The target is dihydroneopterin aldolase from Fodinicurvata, an enzyme of folate biosynthesis. Its site is largely helical, with adjoining loops, and the binder is a nanobody.

Target sequence: MTEDTKRLQDSSESEPMAFNPEQSSYTRMFLQDVLLNLKVGIAEWERHPDKRQRVLVDVDCFMRQERHEGTSINDVLDYNRLYEYLMTWQERPHTDLLETLAEELADVCFQDSRVEACRVRIRKPDIYWNAGAAGIEFHRRRESRNAQAE

Starting nanobody: QVQLVESGGGLVQAGGSLRLSCAASGNLSDVLSMGWYRQTPGSQRELVATITILSGRSAGNTNYVDSVKGRFTISGDNAKNTVYLQMSSLKPEDTAVYYCNLLLFPPGSSRLEKYWGQGTQVTVSS

Computed backbone of the complex, before any changes:
């Protein structure tokens, strides 16, 4: 995770390090610019019961390409699962932090055992008049089972 | 076929407590969340609480409607496919039929499905 991670992180735009690309082939499956209207945020005006704001979601799932029978990750079923899940966010009660939604999305990605890593980005494009967006982005690697006991 | 069975409702005095249980059975696979809704006569069914139940992780995120925050706690037991709603400091306005809700992807399907229990009555007397 060290040298290949540094090499990739030294590239432009802070691209997340999902795998050691120089040691294995992988497939990136993704949804980009999914627009949702959500009840989110910690500001008083964001917490008004009827307030919704636009949010853009990007999600990438990374998995190894060298599966024996090929992989179902390349069929419509897998990214449609993520899309269907994201649609449920519009029905949720108010969520204070975008990170809460991002952590849940990562957990959904890892329901597919073939996914080794994911990248999640959630943006509020309307929060500031003179900025394109504000938001969060992180990447997660599938955690070892010995990393957390309970 | 997925089935949800609620239990634990009843009559309680204001300020009291109840614990609801919802057991899921049937062809369960990629469960996204379970939750509780409630309904009074003449009103729409409203969300009370949800918990994200994801395989491979024991901790789920919980969400509550503002009117129950600090009084109700949702929790899950993945080994029993069961979700609980611990209700404390009950008020007469909490009187309703409480329904369990389950969201999942059936095996081999990318279509999200919702399932509902039959409901359990909670009555809070003043």
């Amino acid at each position: 995770m060290t040298e290949d991670t540094k090499r990739l992180q030294d590239s432009s735009e802070s691209e997340p390090m999902a795998f050691n690309p120089e040691q294995s082939s992988y497939t990136r499956m993704f949804l980009q610019d999914v627009l949702l209207n959500l009840k989110v945020g910690i500001a008083e005006w964001e917490r008004h019961p009827d307030k919704r704001q636009r949010v853009l979601v990007d999600v990438d799932c990374f998995m190894r390409q060298e599966r024996h029978e090929g992989t179902s990750i390349n069929d419509v079923l897998d990214y449609n699962r993520l899309y269907e899940y994201l649609m449920t966010w519009q029905e949720r009660p108010h969520t204070d932090l975008l990170e809460t939604l991002a952590e849940e999305l990562a957990d959904v990605c890892f329901q597919d055992s073939r996914v080794e890593a994911c990248r999640v980005r959630i943006r509020k494009p309307d929060i500031y008049w003179n900025a394109g967006a504000a938001g969060i982005e992180f990447h997660r690697r599938r955690e070892s089972r010995n990393a957390q006991a309970e | 076929q997925v089935q949800l069975v609620e239990s634990g409702g009843g009559l309680v005095q204001a300020g009291g407590s109840l614990r609801l249980s919802c057991a899921a059975s049937g062809n369960l696979s990629d469960v996204l969340s379970m939750g509780w809704y409630r309904q009074t006569p003449g009103s729409q069914r409203e969300l009370v609480a949800t918990i994200t139940i994801l395989s491979g992780r024991s901790a789920g995120n919980t969400n509550y409607v503002d009117s129950v925050k600090g009084r109700f706690t949702i929790s899950g037991d993945n080994a029993k496919n069961t979700v609980y709603l611990q209700m404390s400091s009950l008020k007469p306005e909490d009187t309703a039929v409480y329904y369990c809700n389950l969201l999942l992807f059936p095996p081999g399907s990318s279509r999200l499905e919702k399932y509902w229990g039959q409901g359990t009555q909670v009555t809070v007397s003043s």

The site includes target residues R81, E84, Y85 and T88 on one helical stretch, E104, D107, V108 and Q111 on another, and P93 in the loop between them. Numbering runs sequentially along each chain, not by an antibody scheme. All structures and binding effects are model predictions, and experiments might show otherwise. Each mutant is built from and compared with the reference, the best design so far, initially the starting nanobody.

## Mutant 1

T52→I and L54→M in CDR2, with S110→I in CDR3, are predicted to be harmless but bring no gain. The binder shifts: I52 gives up threonine's hydrogen bond to target E104 and lies against target D107, V108 and Q111, while M54 moves from target D107 to F110. I110 bonds to target N80 through the backbone but loses serine's contact with target L77. New backbone bonds to target Q111 may offset the losses. The reference stays.

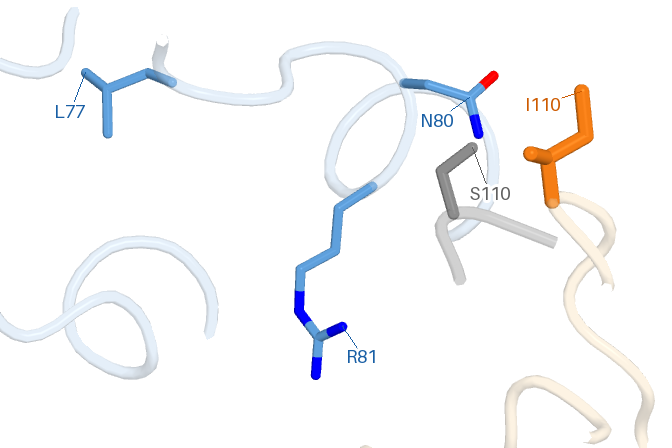
S110→I beside target L77, N80 and R81, with the old side chain in gray, the new one in orange and target residues in blue. These views use one predicted model apiece and draw its polar contacts as dashes; some don't hold up in repeat predictions, and the text doesn't count them.

## Mutant 2

Combining S33→I in CDR1 with L103→A in CDR3 is expected to enhance affinity greatly. Target T88 changes partners: binder L103 covered it before, and now I33 does, where serine had no stable contact. Binder L54 also reaches target V108. Isoleucine plausibly suits threonine's methyl group, and alanine may make room for it, but neither change is tested alone. This mutant becomes the reference.

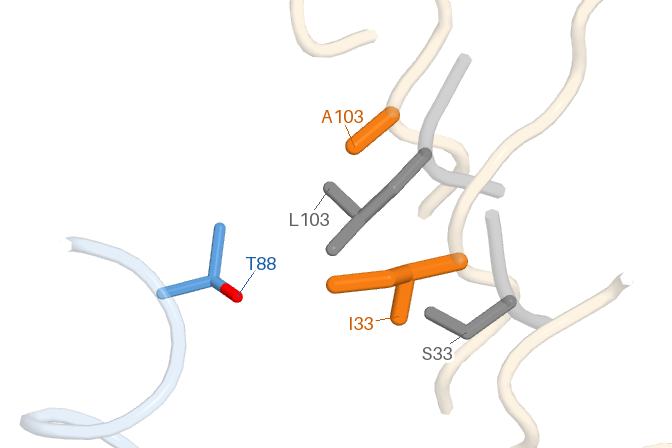
S33→I and L103→A around target T88.

## Mutant 3

L32→T in CDR1 and S109→I in CDR3 are together predicted to be very harmful. In the reference, L32 rests against target Y85 and S109 makes a backbone hydrogen bond to target R81. The mutant cannot be placed reliably, so its contacts are unknown. A shorter, more polar threonine may cover the tyrosine ring poorly. Neither change is kept.

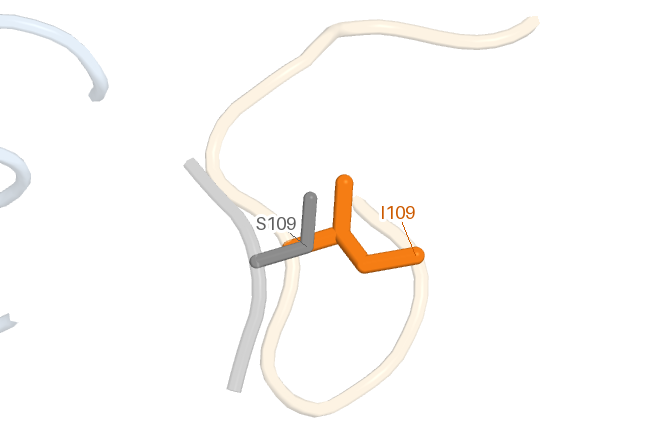
S109→I, with no target residue near enough to draw.

## Mutant 4

A large drop in affinity is expected from D30→H in CDR1, S58→D in CDR2 and S109→D in CDR3. D30's salt bridge to target R81 gives way to a glancing contact, as histidine lacks the negative charge. D109 preserves the backbone bond to that arginine, and position 58 has no lasting contact in either form. Contacts with target L77 and V108 and binder N61's bond to target E104 also disappear, so the salt bridge may be only part of the cost. The reference stands.

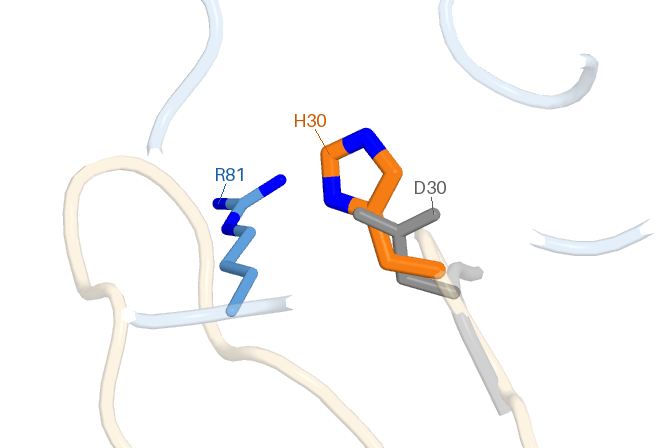
D30→H next to target R81.

## Mutant 5

L54→H and S55→Y in CDR2, with L112→H in CDR3, are predicted to be strongly harmful. Beforehand, L54 lies against target D107 and V108, S55 grazes target Q111, and L112 contacts target E84. No dependable binding mode emerges for the mutant. Polar rings may fit poorly in place of the leucines, or tyrosine may crowd CDR2. All are discarded.

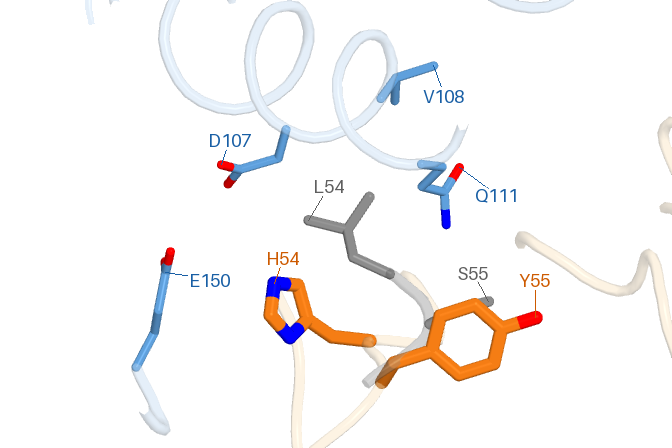
L54→H and S55→Y, overlaid on the reference pose, with target D107, V108, Q111 and E150.

## Mutant 6

The pair I53→V in CDR2 and S109→P in CDR3 is expected to reduce affinity sharply. I53 only brushes target Q111, whereas S109 bonds to target R81 through the backbone. Proline removes a backbone NH and restricts loop shape, which could matter here, but the mutant's placement is too uncertain to tell. The reference is retained.

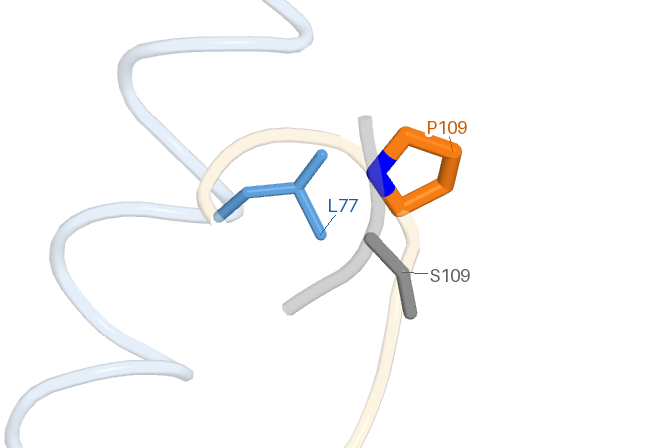
S109→P near target L77.

## Mutant 7

With T52→N in CDR2 and S110→T in CDR3, the predicted effect is very harmful. T52 hydrogen-bonds to target R92 and E104 in the reference, and S110 fits against target L77, N80 and R81, bonding to N80. Both replacements can still form hydrogen bonds, yet the model finds no convincing complex. Their shapes may suit these positions less well, and the pair is dropped.

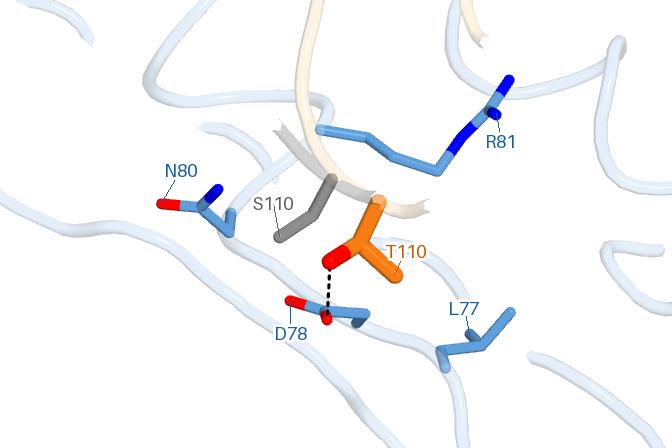
S110→T among target L77, D78, N80 and R81.

## Mutant 8

R57→Y in CDR2 plus L112→H in CDR3 is expected to reduce affinity substantially. R57 forms salt bridges with target D107 and E150, which neutral tyrosine cannot reproduce, and L112 lies against target E84. The mutant's orientation is unresolved. Lost charge pairing is a plausible cause, although L112→H also appears in mutant 5 and may contribute. The reference is unchanged.

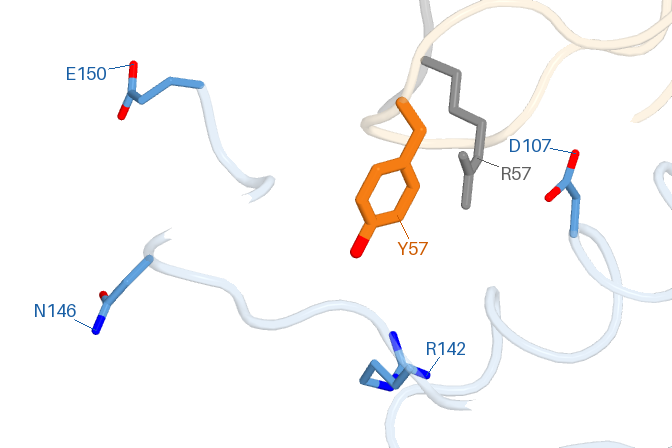
R57→Y with target D107, R142, N146 and E150.

## Mutant 9

The single change L54→I in CDR2 is predicted to be helpful. Leucine contacts target D107 and V108; isoleucine keeps these and adds target E104 and Q111. Its branch nearer the backbone apparently fits this helical face better at the same size. Binder N63 gains a hydrogen bond to the backbone of target P93, and binder S110 one to target D78, while binder T52 loses its bond to target E104. I54 is carried into the new reference.

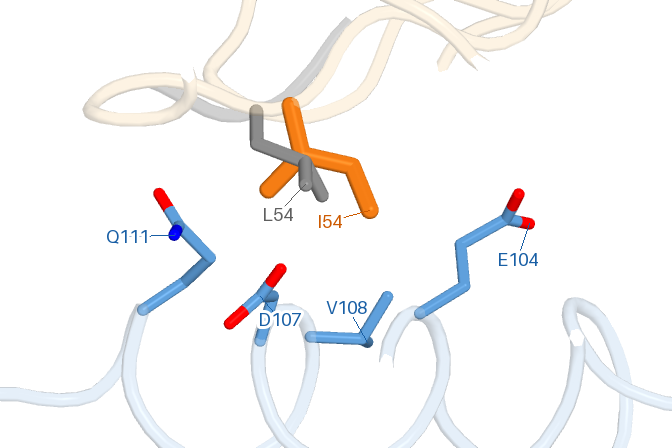
L54→I against target E104, D107, V108 and Q111.

## Mutant 10

Much lower affinity is expected when D30→N in CDR1 accompanies S55→M and G56→L in CDR2. Neutral N30 only skims target R81, where aspartate made a salt bridge. M55 loses serine's backbone bond to target Q111, and position 56 still has no consistent partner. The binder shifts, and its N63 loses bonds to the backbone of target P93 and H94. As in mutant 4, removing the charge at position 30 is a possible cause, but is not isolated. None of these changes is adopted.

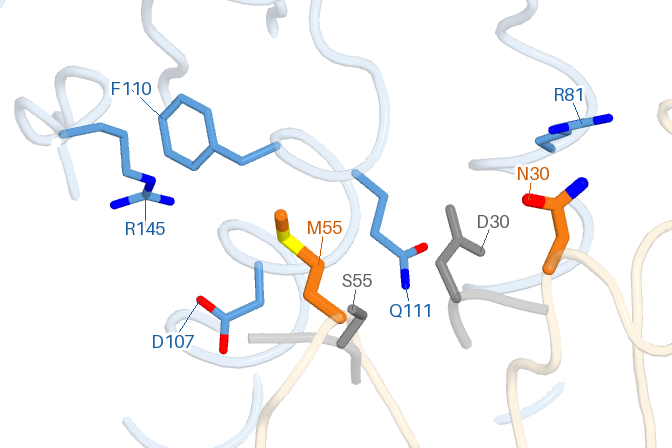
D30→N and S55→M with target R81, D107, F110, Q111 and R145.

## Mutant 11

V31→I in CDR1, T50→V in CDR2 and L104→M in CDR3 are jointly expected to enhance affinity. The longer I31 keeps valine's contact with target V108 and extends to target Q111, while binder I54 lets go of V108. Position 50 remains at the fringe of target P93, and position 104 has no stable target contact before or after. I31 offers the most visible explanation, though the others could act through the binder's own structure. All three enter the reference.

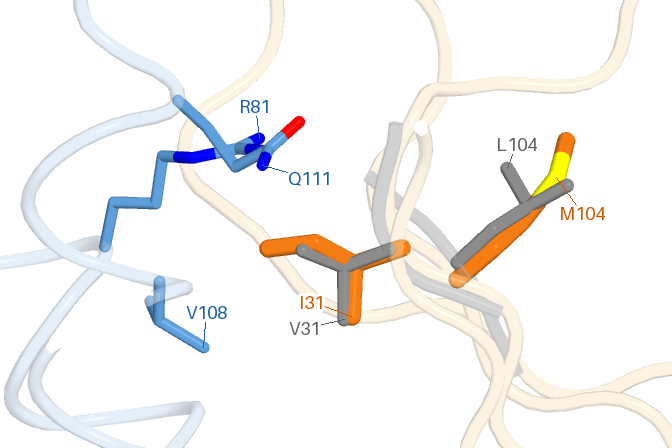
V31→I and L104→M, shown with target R81, V108 and Q111.

## Mutant 12

I54→V in CDR2, with F105→Y and L112→K in CDR3, is predicted to be highly harmful. In the reference, I54 spans target E104, D107 and Q111, F105 nestles against target R81, E84 and Y85, and L112 makes a backbone bond to target E84. The mutant has no trustworthy pose. Valine may be too short, or the added hydroxyl or charge poorly accommodated. The reference stays.

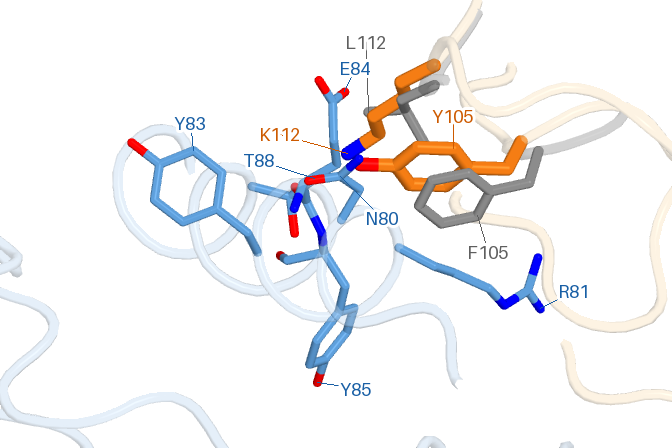
F105→Y and L112→K, superposed on the reference pose, with target N80, R81, Y83, E84, Y85 and T88.

## Mutant 13

Affinity is expected to fall steeply with G56→D in CDR2 and F105→I in CDR3. G56 has no persistent target contact, but glycine may permit a turn that aspartate strains. Isoleucine lacks the flat ring that F105 sets against target R81, E84 and Y85. The model cannot settle on a complex, leaving both explanations open, and the changes are set aside.

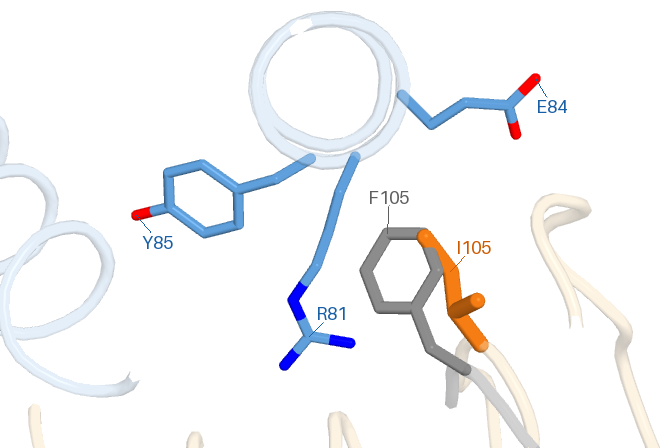
F105→I, placed on the reference pose, beside target R81, E84 and Y85.

## Mutant 14

On its own, K114→S in CDR3 is predicted to be very harmful. K114 forms a salt bridge with target E91, and serine has neither the charge nor the reach to replace it. The mutant no longer docks reliably, suggesting that this pairing helps anchor the binder. Lysine is retained.

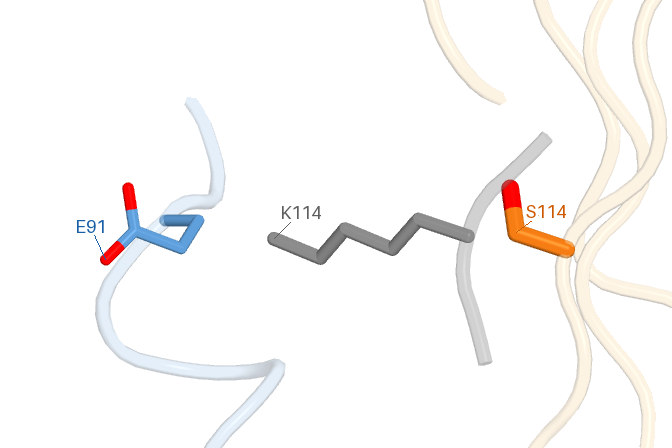
K114→S opposite target E91.

## Mutant 15

S55→T in CDR2, with F105→L and R111→Q in CDR3, is expected to reduce affinity severely. Binder S55 has a backbone bond to target Q111, F105 meets target R81, E84 and Y85, and binder R111 has only marginal contact with target E84. The mutant's position is indeterminate. Since tyrosine and isoleucine at 105 also occur in poorly faring mutants, phenylalanine's particular shape may matter. The reference holds.

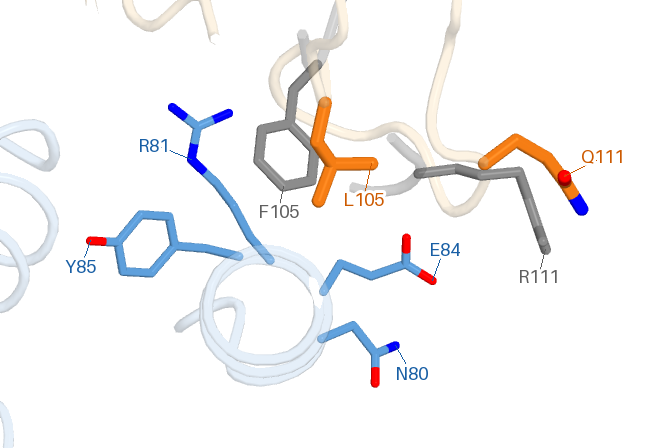
F105→L and R111→Q, overlaid on the reference pose, with target N80, R81, E84 and Y85.

## Mutant 16

T52→V in CDR2 and L112→M in CDR3 are predicted to be harmless, leaving affinity about level. Valine matches threonine's shape and still contacts target E104, so the hydroxyl seems dispensable in this reference. Methionine preserves the backbone bond to target E84. Binder I54's contact with target E104 and binder N63's bond to target P93 lapse without evident cost. The reference is kept.

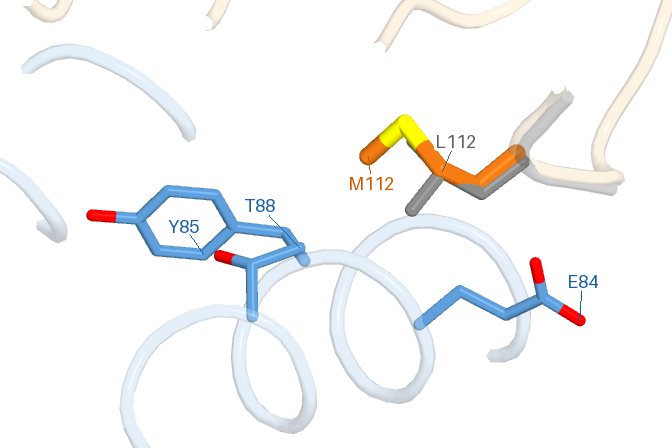
L112→M alongside target E84, Y85 and T88.

## Mutant 17

I31→Y in CDR1, S55→W in CDR2 and L112→H in CDR3 are predicted to do great harm. I31 sits against target V108 and Q111, while S55 and L112 make backbone bonds to target Q111 and E84, respectively. No credible arrangement is found for the mutant. Large rings may crowd the area around target Q111, and histidine at 112 is again a suspect. The changes are not kept.

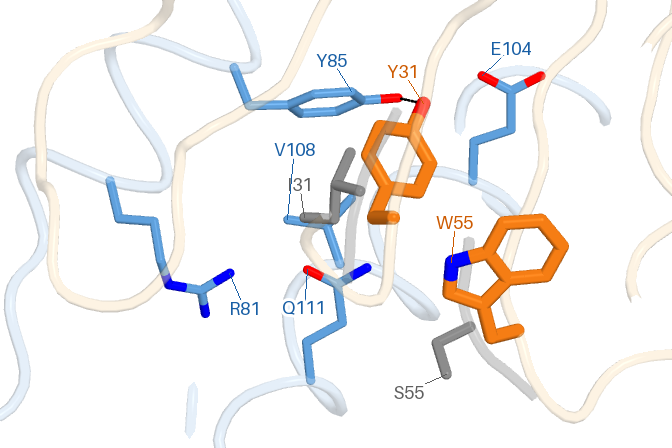
I31→Y and S55→W with target R81, Y85, E104, V108 and Q111.

## The resulting design

Mutant 11 is the best design overall, carrying V31→I, S33→I, T50→V, L54→I, L103→A and L104→M. Its interface is modelled with confidence, and its expected affinity is far above that of the starting nanobody.

Final nanobody: QVQLVESGGGLVQAGGSLRLSCAASGNLSDILIMGWYRQTPGSQRELVAVITIISGRSAGNTNYVDSVKGRFTISGDNAKNTVYLQMSSLKPEDTAVYYCNLAMFPPGSSRLEKYWGQGTQVTVSS

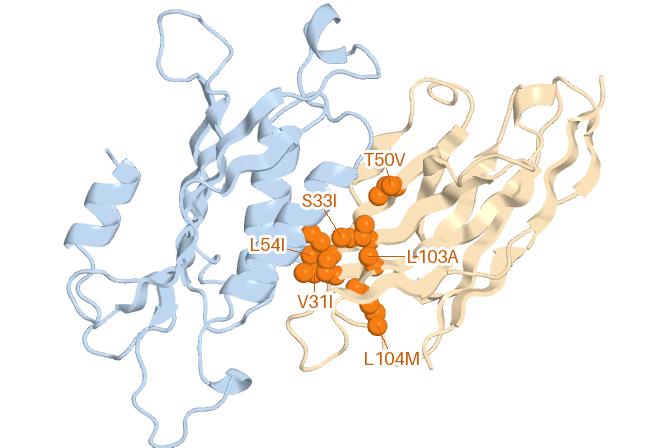
The whole final complex, with the target pale blue, the binder pale orange and side chains that differ from the start as orange spheres.

## What the target wants

The predictions favor medium-sized, branched nonpolar side chains against the target's helices: binder I31 at V108 and Q111, I54 at E104, D107 and Q111, and I33, paired with a small A103, at T88. Only I54's benefit is isolated. Binder F105 supplies a ring against target R81, E84 and Y85, while framework L47, N63 and V65 meet the loop around target P93.

They also favor positive charges facing the target's acids, most clearly binder K114 at E91 and, less certainly, R57 at D107. Aspartate seems worth keeping at binder position 30, although its salt bridge to target R81 is absent from the final model. Binder position 52 tolerates threonine, valine or isoleucine, and 112 leucine or methionine.

The clearest change to avoid is K114→S. The predictions also disfavor replacing binder F105, S109 or G56, enlarging S55, and placing histidine at 112, but these warnings come from combined changes and cannot be pinned on any one residue.